The surface this binder covers on its target, a Trm112 family protein, is made mostly of loops, with contributions from helices and strands. It offers a mix of polar side chains, small hydrophobic groups and exposed backbone. The binder is a 120-residue nanobody with three binding loops, CDR1 to CDR3, numbered sequentially along the chain rather than by an antibody scheme.

Target: MDKRLLDILCCPVSKTPIRPATRSELDSINRTVAAGQLVTVAGTPVTAKVAEALITVDRKVVYRVEDGIPVMLPEEGIGTLQIADFPHE

Starting binder: QVQLVESGGGLVQAGGSLRLSCAASGSISSMYKMGWYRQAPGKQREVVATSTRSGATYYADSVKGRFTISRDNDKNTVDLQMNNLKPEDTADYYCRAVRLGSSGYGDEYWGQGTQVTVSS

The two are predicted to dock like this:
Amino acid sequence: MDKRLLDILCCPVSKTPIRPATRSELDSINRTVAAGQLVTVAGTPVTAKVAEALITVDRKVVYRVEDGIPVMLPEEGIGTLQIADFPHE
Amino acid sequence: QVQLVESGGGLVQAGGSLRLSCAASGSISSMYKMGWYRQAPGKQREVVATSTRSGATYYADSVKGRFTISRDNDKNTVDLQMNNLKPEDTADYYCRAVRLGSSGYGDEYWGQGTQVTVSS
């Protein structure tokens, strides 16, 4: 992920700043993916392993990064309330 | 607004079984995910088991094969059957429900908890 791009990106809905998701956060996301328990805002099941993602600094919404390109569409957001073992702050 | 009330906690000997029940004040059919969490003294609250509306389940590694989560839409309950209980299962057990909303924000609801004590 290009760090210069991170300086200008924010959540397209809330305008909240974003950062790369940590390994611990990605691991918990992927456990929920493997359990079949994760959907996007649009209601689309997330079935593929998430290798890279951006997360709002308030830790409420995740956006996937595909081939180095952040998918910054409101409907592709992933709410973290769905993630049962999401790391504590 | 939804209220969740847990029941079924108590004292049980190691190797025993216990069934926890979570009753909701409204229909649980609107809840995307419901589940059970626990908090032992001096520890952070941790997930035990969750079930989505479509029936997908998740279990913490520490309880797999011993605990079973189930939803009963007719009784408006979510239960946790706990078998082969161990002293390390001793904790306050909490029911949680999640309703999805726009933009990944939603609502979460927690019960007041029920105490489970497993004696050796």
């Amino acid at each position: 992920m290009d760090k210069r791009l991170l300086d200008i990106l924010c959540c397209p809905v809330s305008k909240t700043p974003i950062r790369p998701a940590t390994r611990s956060e990605l691991d918990s996301i992927n456990r929920t993916v493997a359990a079949g328990q994760l959907v996007t805002v649009a209601g689309t099941p997330v079935t593929a392993k998430v290798a890279e993602a951006l997360i709002t600094v308030d830790r409420k919404v995740v956006y996937r990064v595909e081939d180095g390109i952040p998918v910054m569409l409101p409907e592709e957001g992933i709410g973290t309330l769905q993630i049962a073992d999401f790391p504590h702050e | 607004q939804v209220q969740l009330v847990e029941s079924g906690g108590g004292l049980v000997q190691a190797g025993g079984s216990l069934r926890l029940s979570c009753a909701a004040s409204g229909s649980i059919s609107s809840m995307y995910k419901m589940g059970w969490y626990r908090q032992a003294p001096g520890k952070q609250r941790e997930v035990v088991a969750t079930s989505t509306r479509s029936g997908a389940t998740y279990y913490a590694d520490s309880v797999k094969g011993r605990f079973t989560i189930s939803r009963d839409n007719d009784k408006n309950t979510v239960d946790l059957q706990m078998n082969n209980l161990k002293p390390e299962d001793t904790a306050d057990y909490y029911c949680r429900a999640v309703r999805l909303g726009s933009s990944g924000y939603g609502d979460e609801y927690w019960g007041q908890g029920t105490q489970v004590t497993v004696s050796s």

Each variant adds one mutation to the best design so far and is compared with that design. All structures and binding effects here are computed, and only experiments could confirm them.

## Variant 1: Tyr32Lys

Introduced into the binder, Tyr32Lys gives a predicted affinity that is severely compromised. In CDR1, Tyr32 hydrogen-bonds to the backbone of target Gln37 and packs against target Gln37, Val39 and Gln82. Lysine yields no reliable binding pose, probably because a flexible, charged chain cannot replace the broad ring.

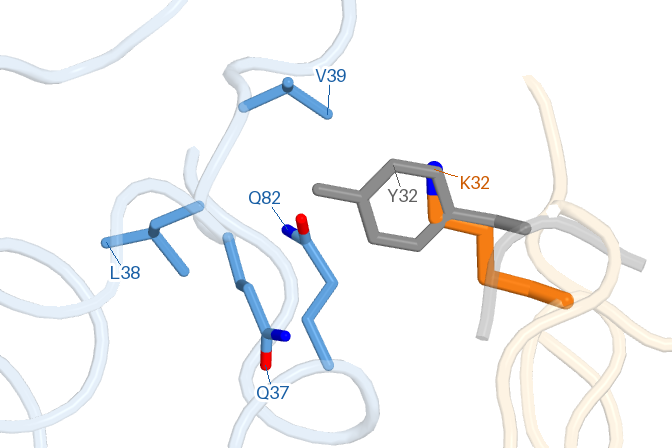
Tyr32Lys near target Gln37, Val39 and Gln82, with the old side chain gray, the new one orange and target residues blue. Only one of the repeated predictions is pictured each time, with dashes for its possible hydrogen bonds; only those that persist from model to model count as bonds in the text.

## Variant 2: Ala56Gly

Under Ala56Gly, predicted affinity for the target goes down sharply. The backbone of Ala56, in CDR2, hydrogen-bonds to target Gln37. Glycine could make the same bond, yet the complex becomes uncertain, so added loop flexibility may be responsible.

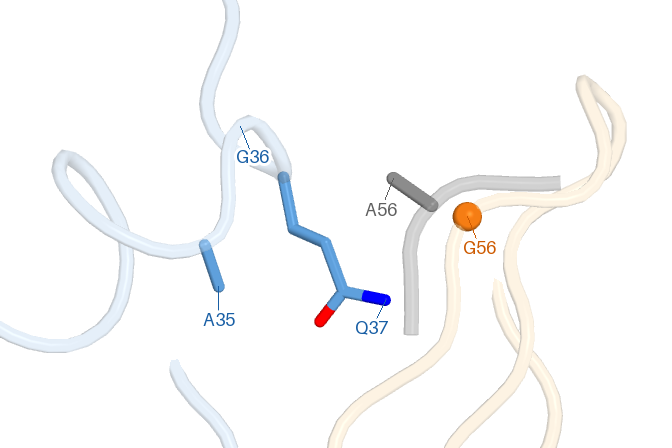
Ala56Gly beside target Ala35, Gly36 and Gln37.

## Variant 3: Thr52Phe

If Thr52Phe were made, binding would probably be badly compromised. Thr52, also in CDR2, rests against target Gln37. With phenylalanine the binder cannot be placed confidently, which suggests too little room for a ring.

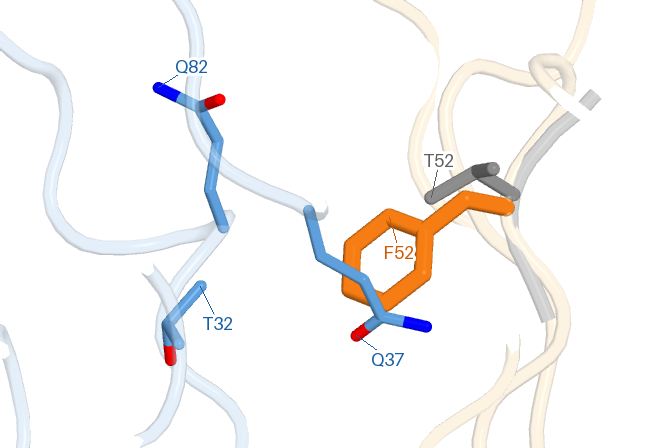
Thr52Phe laid onto the earlier pose, near target Thr32, Gln37 and Gln82.

## Variant 4: Thr52Val

Introduced into the binder, Thr52Val improves the predicted affinity. Valine packs on target Gln37 as threonine does, with a methyl replacing the hydroxyl. That hydroxyl makes no hydrogen bond to the target, so a nonpolar group of similar shape may be easier to bury. Val52 is carried forward.

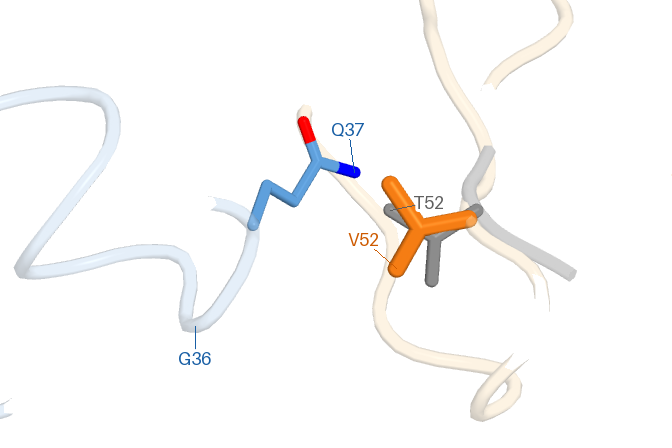
Thr52Val next to target Gly36 and Gln37.

## Variant 5: Gly104Tyr

Under Gly104Tyr, predicted affinity goes up. Gly104, in CDR3, only grazes target Val41. Tyrosine packs against target Val13, Val41, Val61 and Pro74, and hydrogen-bonds to target Tyr63 and the Pro74 backbone. A ring with a polar tip appears well suited to this hydrophobic patch and its polar partners. Tyr104 is kept.

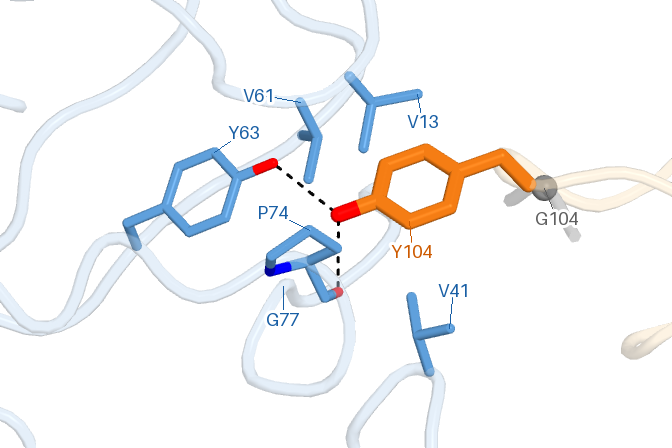
Gly104Tyr among target Val13, Val41, Val61, Tyr63 and Pro74.

## Variant 6: Val98Ala

If Val98Ala were made, binding would probably be much weaker. Val98, in CDR3, makes a hydrophobic contact with target Leu81. Alanine leaves no dependable pose, perhaps because it is too short to maintain that packing.

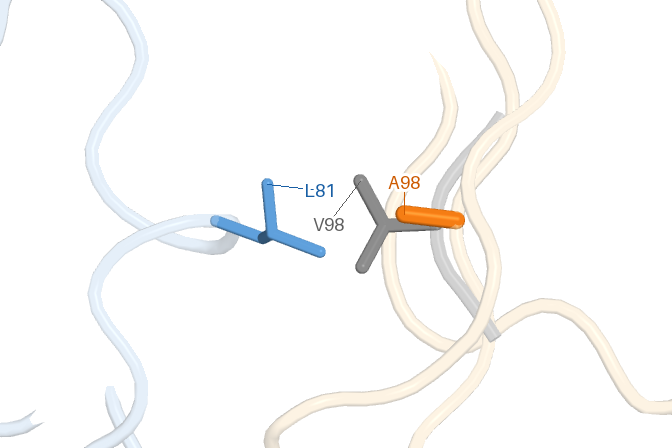
Val98Ala laid onto the earlier pose, facing target Leu81.

## Variant 7: Tyr104Trp

Introduced into the binder, Tyr104Trp lowers the predicted affinity. Tryptophan still packs on target Val13, Val41 and Pro74, but loses the Val61 contact and both of tyrosine's hydrogen bonds. Extra ring area apparently cannot make up for the hydroxyl.

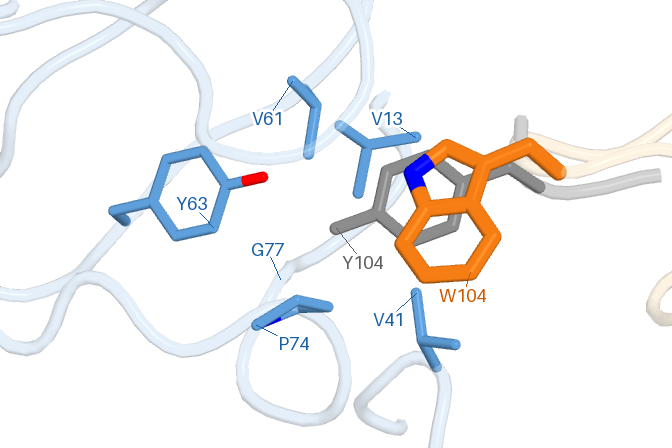
Tyr104Trp with target Val13, Val41, Val61, Tyr63 and Pro74.

## Variant 8: Tyr32Ser

Under Tyr32Ser, predicted affinity falls steeply. Tyr32 at this stage packs on target Gln37 and Val39 and bonds to the Gln37 backbone. Serine has a hydroxyl but neither the reach nor the ring, which may explain why no convincing pose emerges.

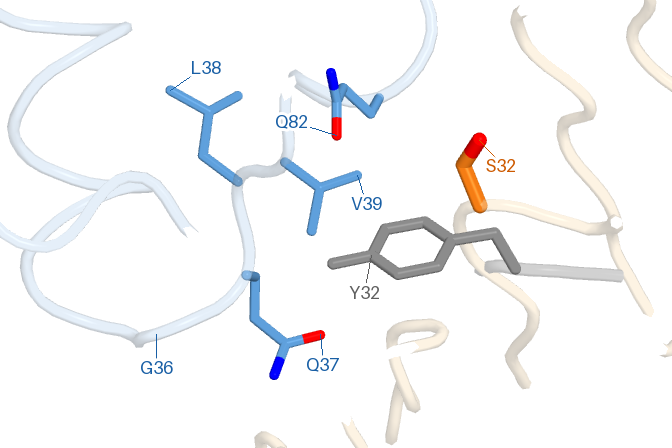
Tyr32Ser near target Gln37, Leu38 and Val39.

## Variant 9: Leu100Lys

If Leu100Lys were made, binding would probably suffer greatly. Leu100, in CDR3, lies against target Gln82, whereas the lysine variant has no trustworthy pose. Although glutamine is polar, its carbon stem offers a packing surface that plausibly suits leucine better than a charged chain.

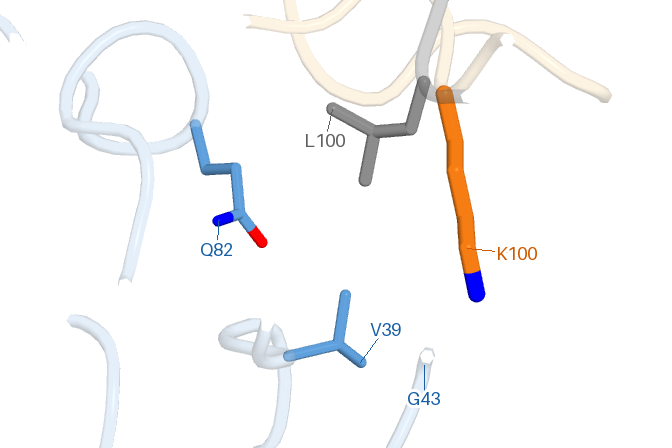
Leu100Lys near target Val39 and Gln82.

## Variant 10: Lys33Thr

Introduced into the binder, Lys33Thr gives a far lower predicted affinity. Lys33, in CDR1, packs on target Gln37 and Gln82 and hydrogen-bonds to Gln37 and the Gln82 backbone. Threonine is probably too short to reach these partners, and the pose becomes unreliable.

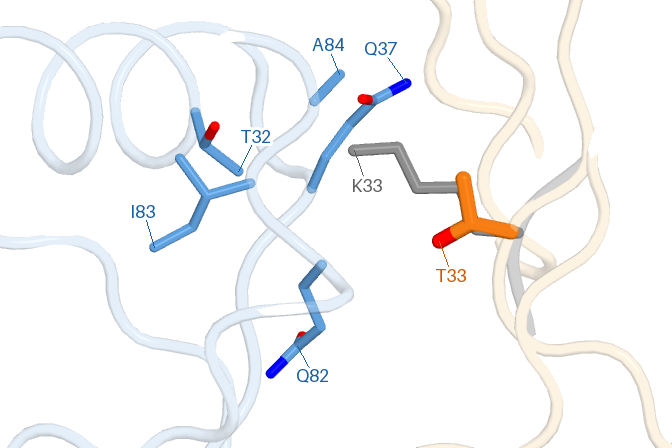
Lys33Thr laid onto the earlier pose, near target Gln37, Gln82 and Ala84.

## Variant 11: Lys33Leu

Under Lys33Leu, predicted affinity drops sharply. Leucine's side chain cannot form either of lysine's hydrogen bonds. The binder shifts position and Leu33 packs on target Val57 instead, suggesting that the original arrangement needs a polar group here.

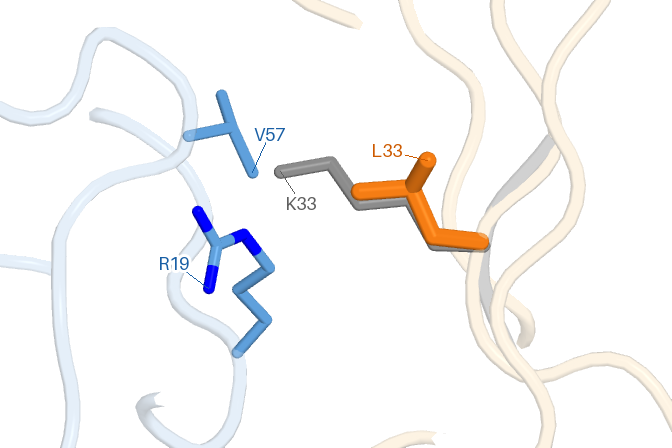
Lys33Leu near target Arg19 and Val57, with the old binder laid onto the new pose.

## Variant 12: Tyr104His

If Tyr104His were made, binding would probably be compromised. Histidine only brushes target Lys60, giving up tyrosine's packing and hydrogen bonds, and binder Tyr105 loses its bond to target Ser14. The smaller, more polar ring seems a poor match for the hydrophobic patch.

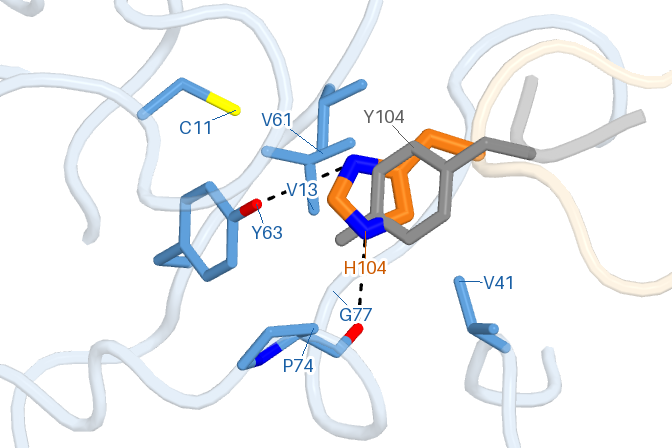
Tyr104His with target Val13, Val41, Tyr63 and Pro74.

## Variant 13: Lys33Gln

Introduced into the binder, Lys33Gln gives a predicted affinity that is improved. Of lysine's contacts, glutamine keeps only the hydrogen bond to the backbone of target Gln82. The binder's framework gains others: Gln44 packs on target His88, the Arg45 backbone bonds to that histidine, and Val47 packs on target Asp85. A long, neutral hydrogen-bond donor may let the binder settle more closely. Gln33 is carried forward.

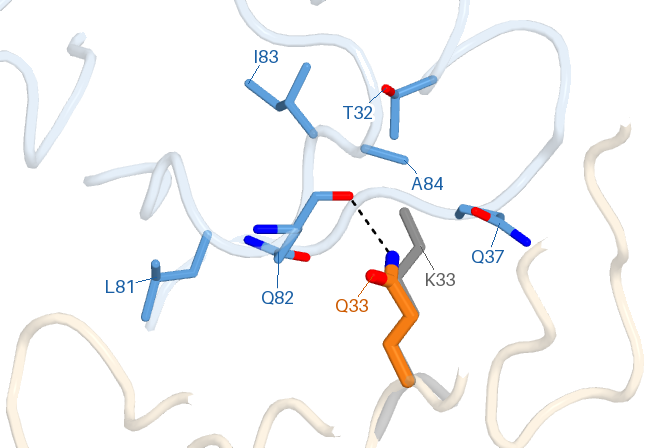
Lys33Gln near target Gln37, Gln82 and Ala84.

## Variant 14: Gly106Lys

Under Gly106Lys, predicted affinity goes down a long way. At this CDR3 position, both glycine and lysine make only glancing contact with target Leu81. However, binder Tyr104 loses its contacts with target Val41 and Tyr63, and framework Tyr37 loses its bond to the backbone of target Ala84. Glycine may permit a loop shape that lysine disturbs.

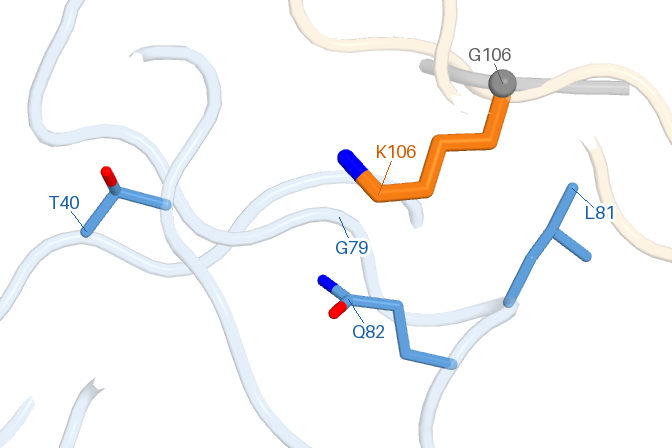
Gly106Lys near target Gly79, Leu81 and Gln82.

## Variant 15: Val52Pro

If Val52Pro were made, binding would probably weaken. Proline still packs on target Gln37, and the backbone of binder Ser54 gains a bond to that residue, but the backbone of binder Thr50 loses one. Binder Tyr32 and Tyr37 also stop packing on target Val39 and Ala84, respectively. Proline's rigid ring may distort CDR2.

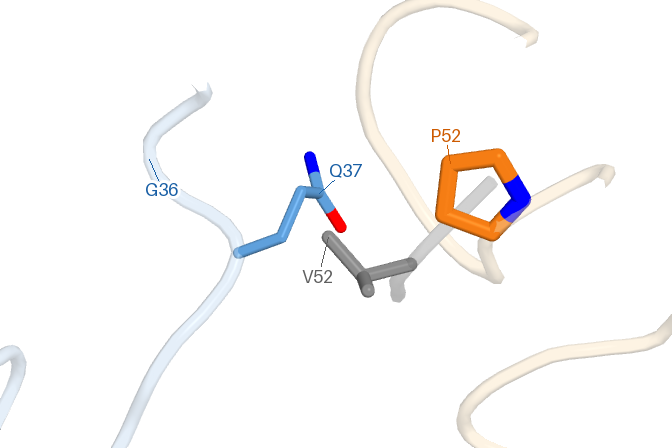
Val52Pro beside target Gly36 and Gln37.

## Variant 16: Ser54Asn

Introduced into the binder, Ser54Asn leaves the predicted affinity roughly conserved. Both residues sit at the interface's edge in CDR2, scarcely meeting target Gly36, which probably explains the tolerance. Binder Tyr37 loses its packing on target Ala84 at little apparent cost. Ser54 stays.

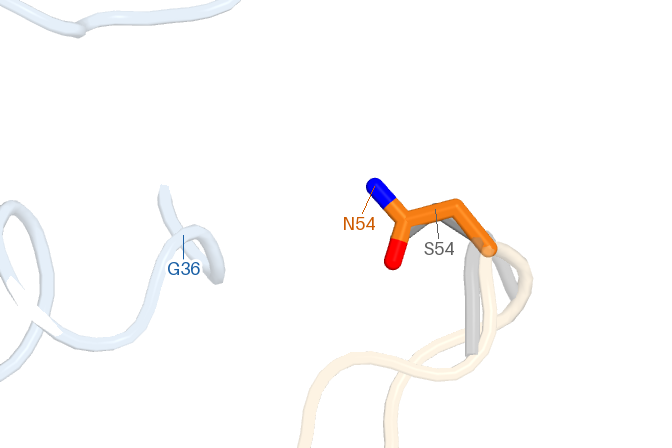
Ser54Asn next to target Gly36.

## Variant 17: Tyr105Ile

Under Tyr105Ile, predicted affinity holds about steady. Tyr105, in CDR3, hydrogen-bonds to target Ser14 and packs on target Lys60 and Val61. Isoleucine retains only the Lys60 contact, and binder Tyr37 loses its bond to the backbone of target Ala84. The contacts do not explain why these losses cost so little. Tyr105 stays.

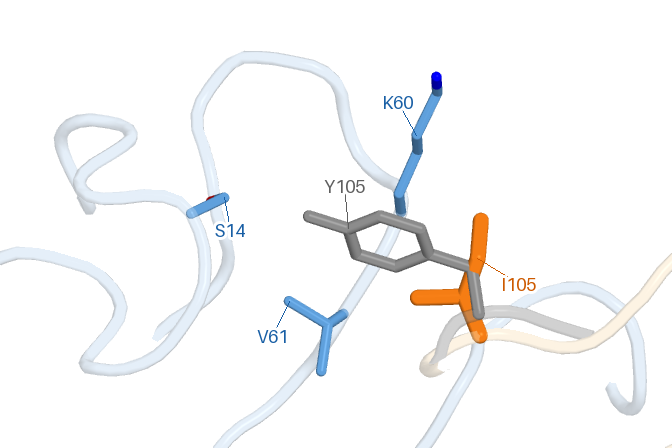
Tyr105Ile with target Ser14, Lys60 and Val61.

## Variant 18: Tyr58Lys

If Tyr58Lys were made, binding would probably be little changed. Tyr58, in CDR2, packs on target Ala35 and hydrogen-bonds to target Asp85. Lysine keeps the Ala35 contact and forms a salt bridge with Asp85, but also lies against the positively charged target Arg31. Binder Tyr37 and Arg45 lose their hydrogen bonds to target Ala84 and His88, respectively. Gains and losses may cancel, and Tyr58 stays.

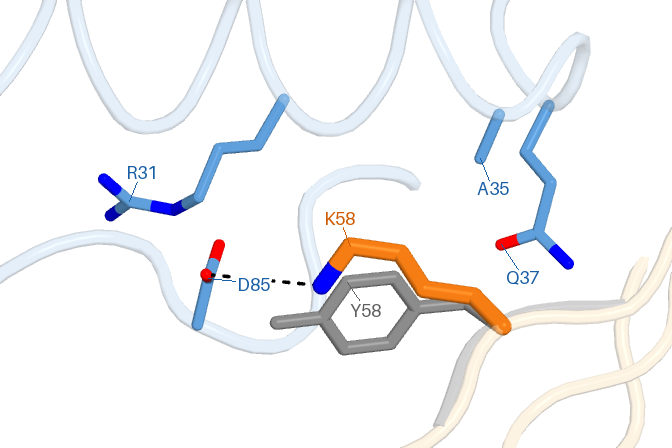
Tyr58Lys among target Arg31, Ala35 and Asp85.

## What the predictions favor

The best design overall is variant 13, combining Thr52Val, Gly104Tyr and Lys33Gln. Its interface is modelled with confidence, and its predicted binding is far better than the starting design's.

Final binder: QVQLVESGGGLVQAGGSLRLSCAASGSISSMYQMGWYRQAPGKQREVVATSVRSGATYYADSVKGRFTISRDNDKNTVDLQMNNLKPEDTADYYCRAVRLGSSYYGDEYWGQGTQVTVSS

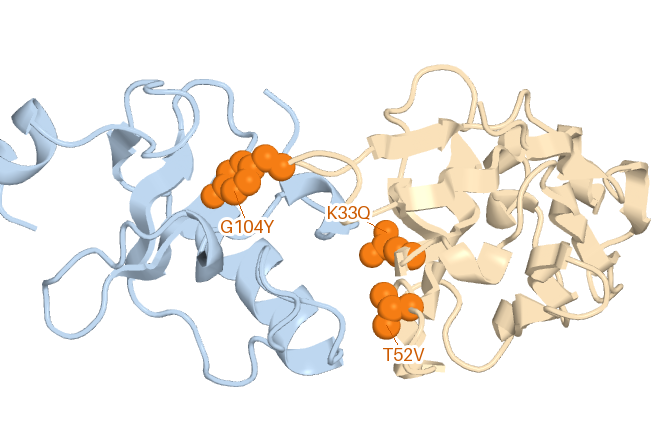
The final complex, with the target pale blue, the binder pale orange and side chains that differ from the start as orange spheres.

The predictions favor a binder that surrounds target Gln37, using Tyr32, Thr50, Ala56 and a compact, nonpolar Val52. Around target Leu81 and Gln82, they favor hydrophobic packing from binder Val98 and Leu100, with a long polar side chain at 33, preferably glutamine, reaching the target's backbone. On the patch formed by target Val13, Val41, Tyr63 and Pro74, tyrosine at binder position 104 does best among the residues tried, supplying both packing and hydrogen bonds.

Binder positions 54, 58 and 105 tolerate the substitutions tried, without predicted gain. The changes to avoid are removing the ring at 32, shortening 98, placing lysine at 100 or 106, using a short or nonpolar residue at 33, swapping the ring at 104, putting a bulky ring or proline at 52, and introducing glycine at 56.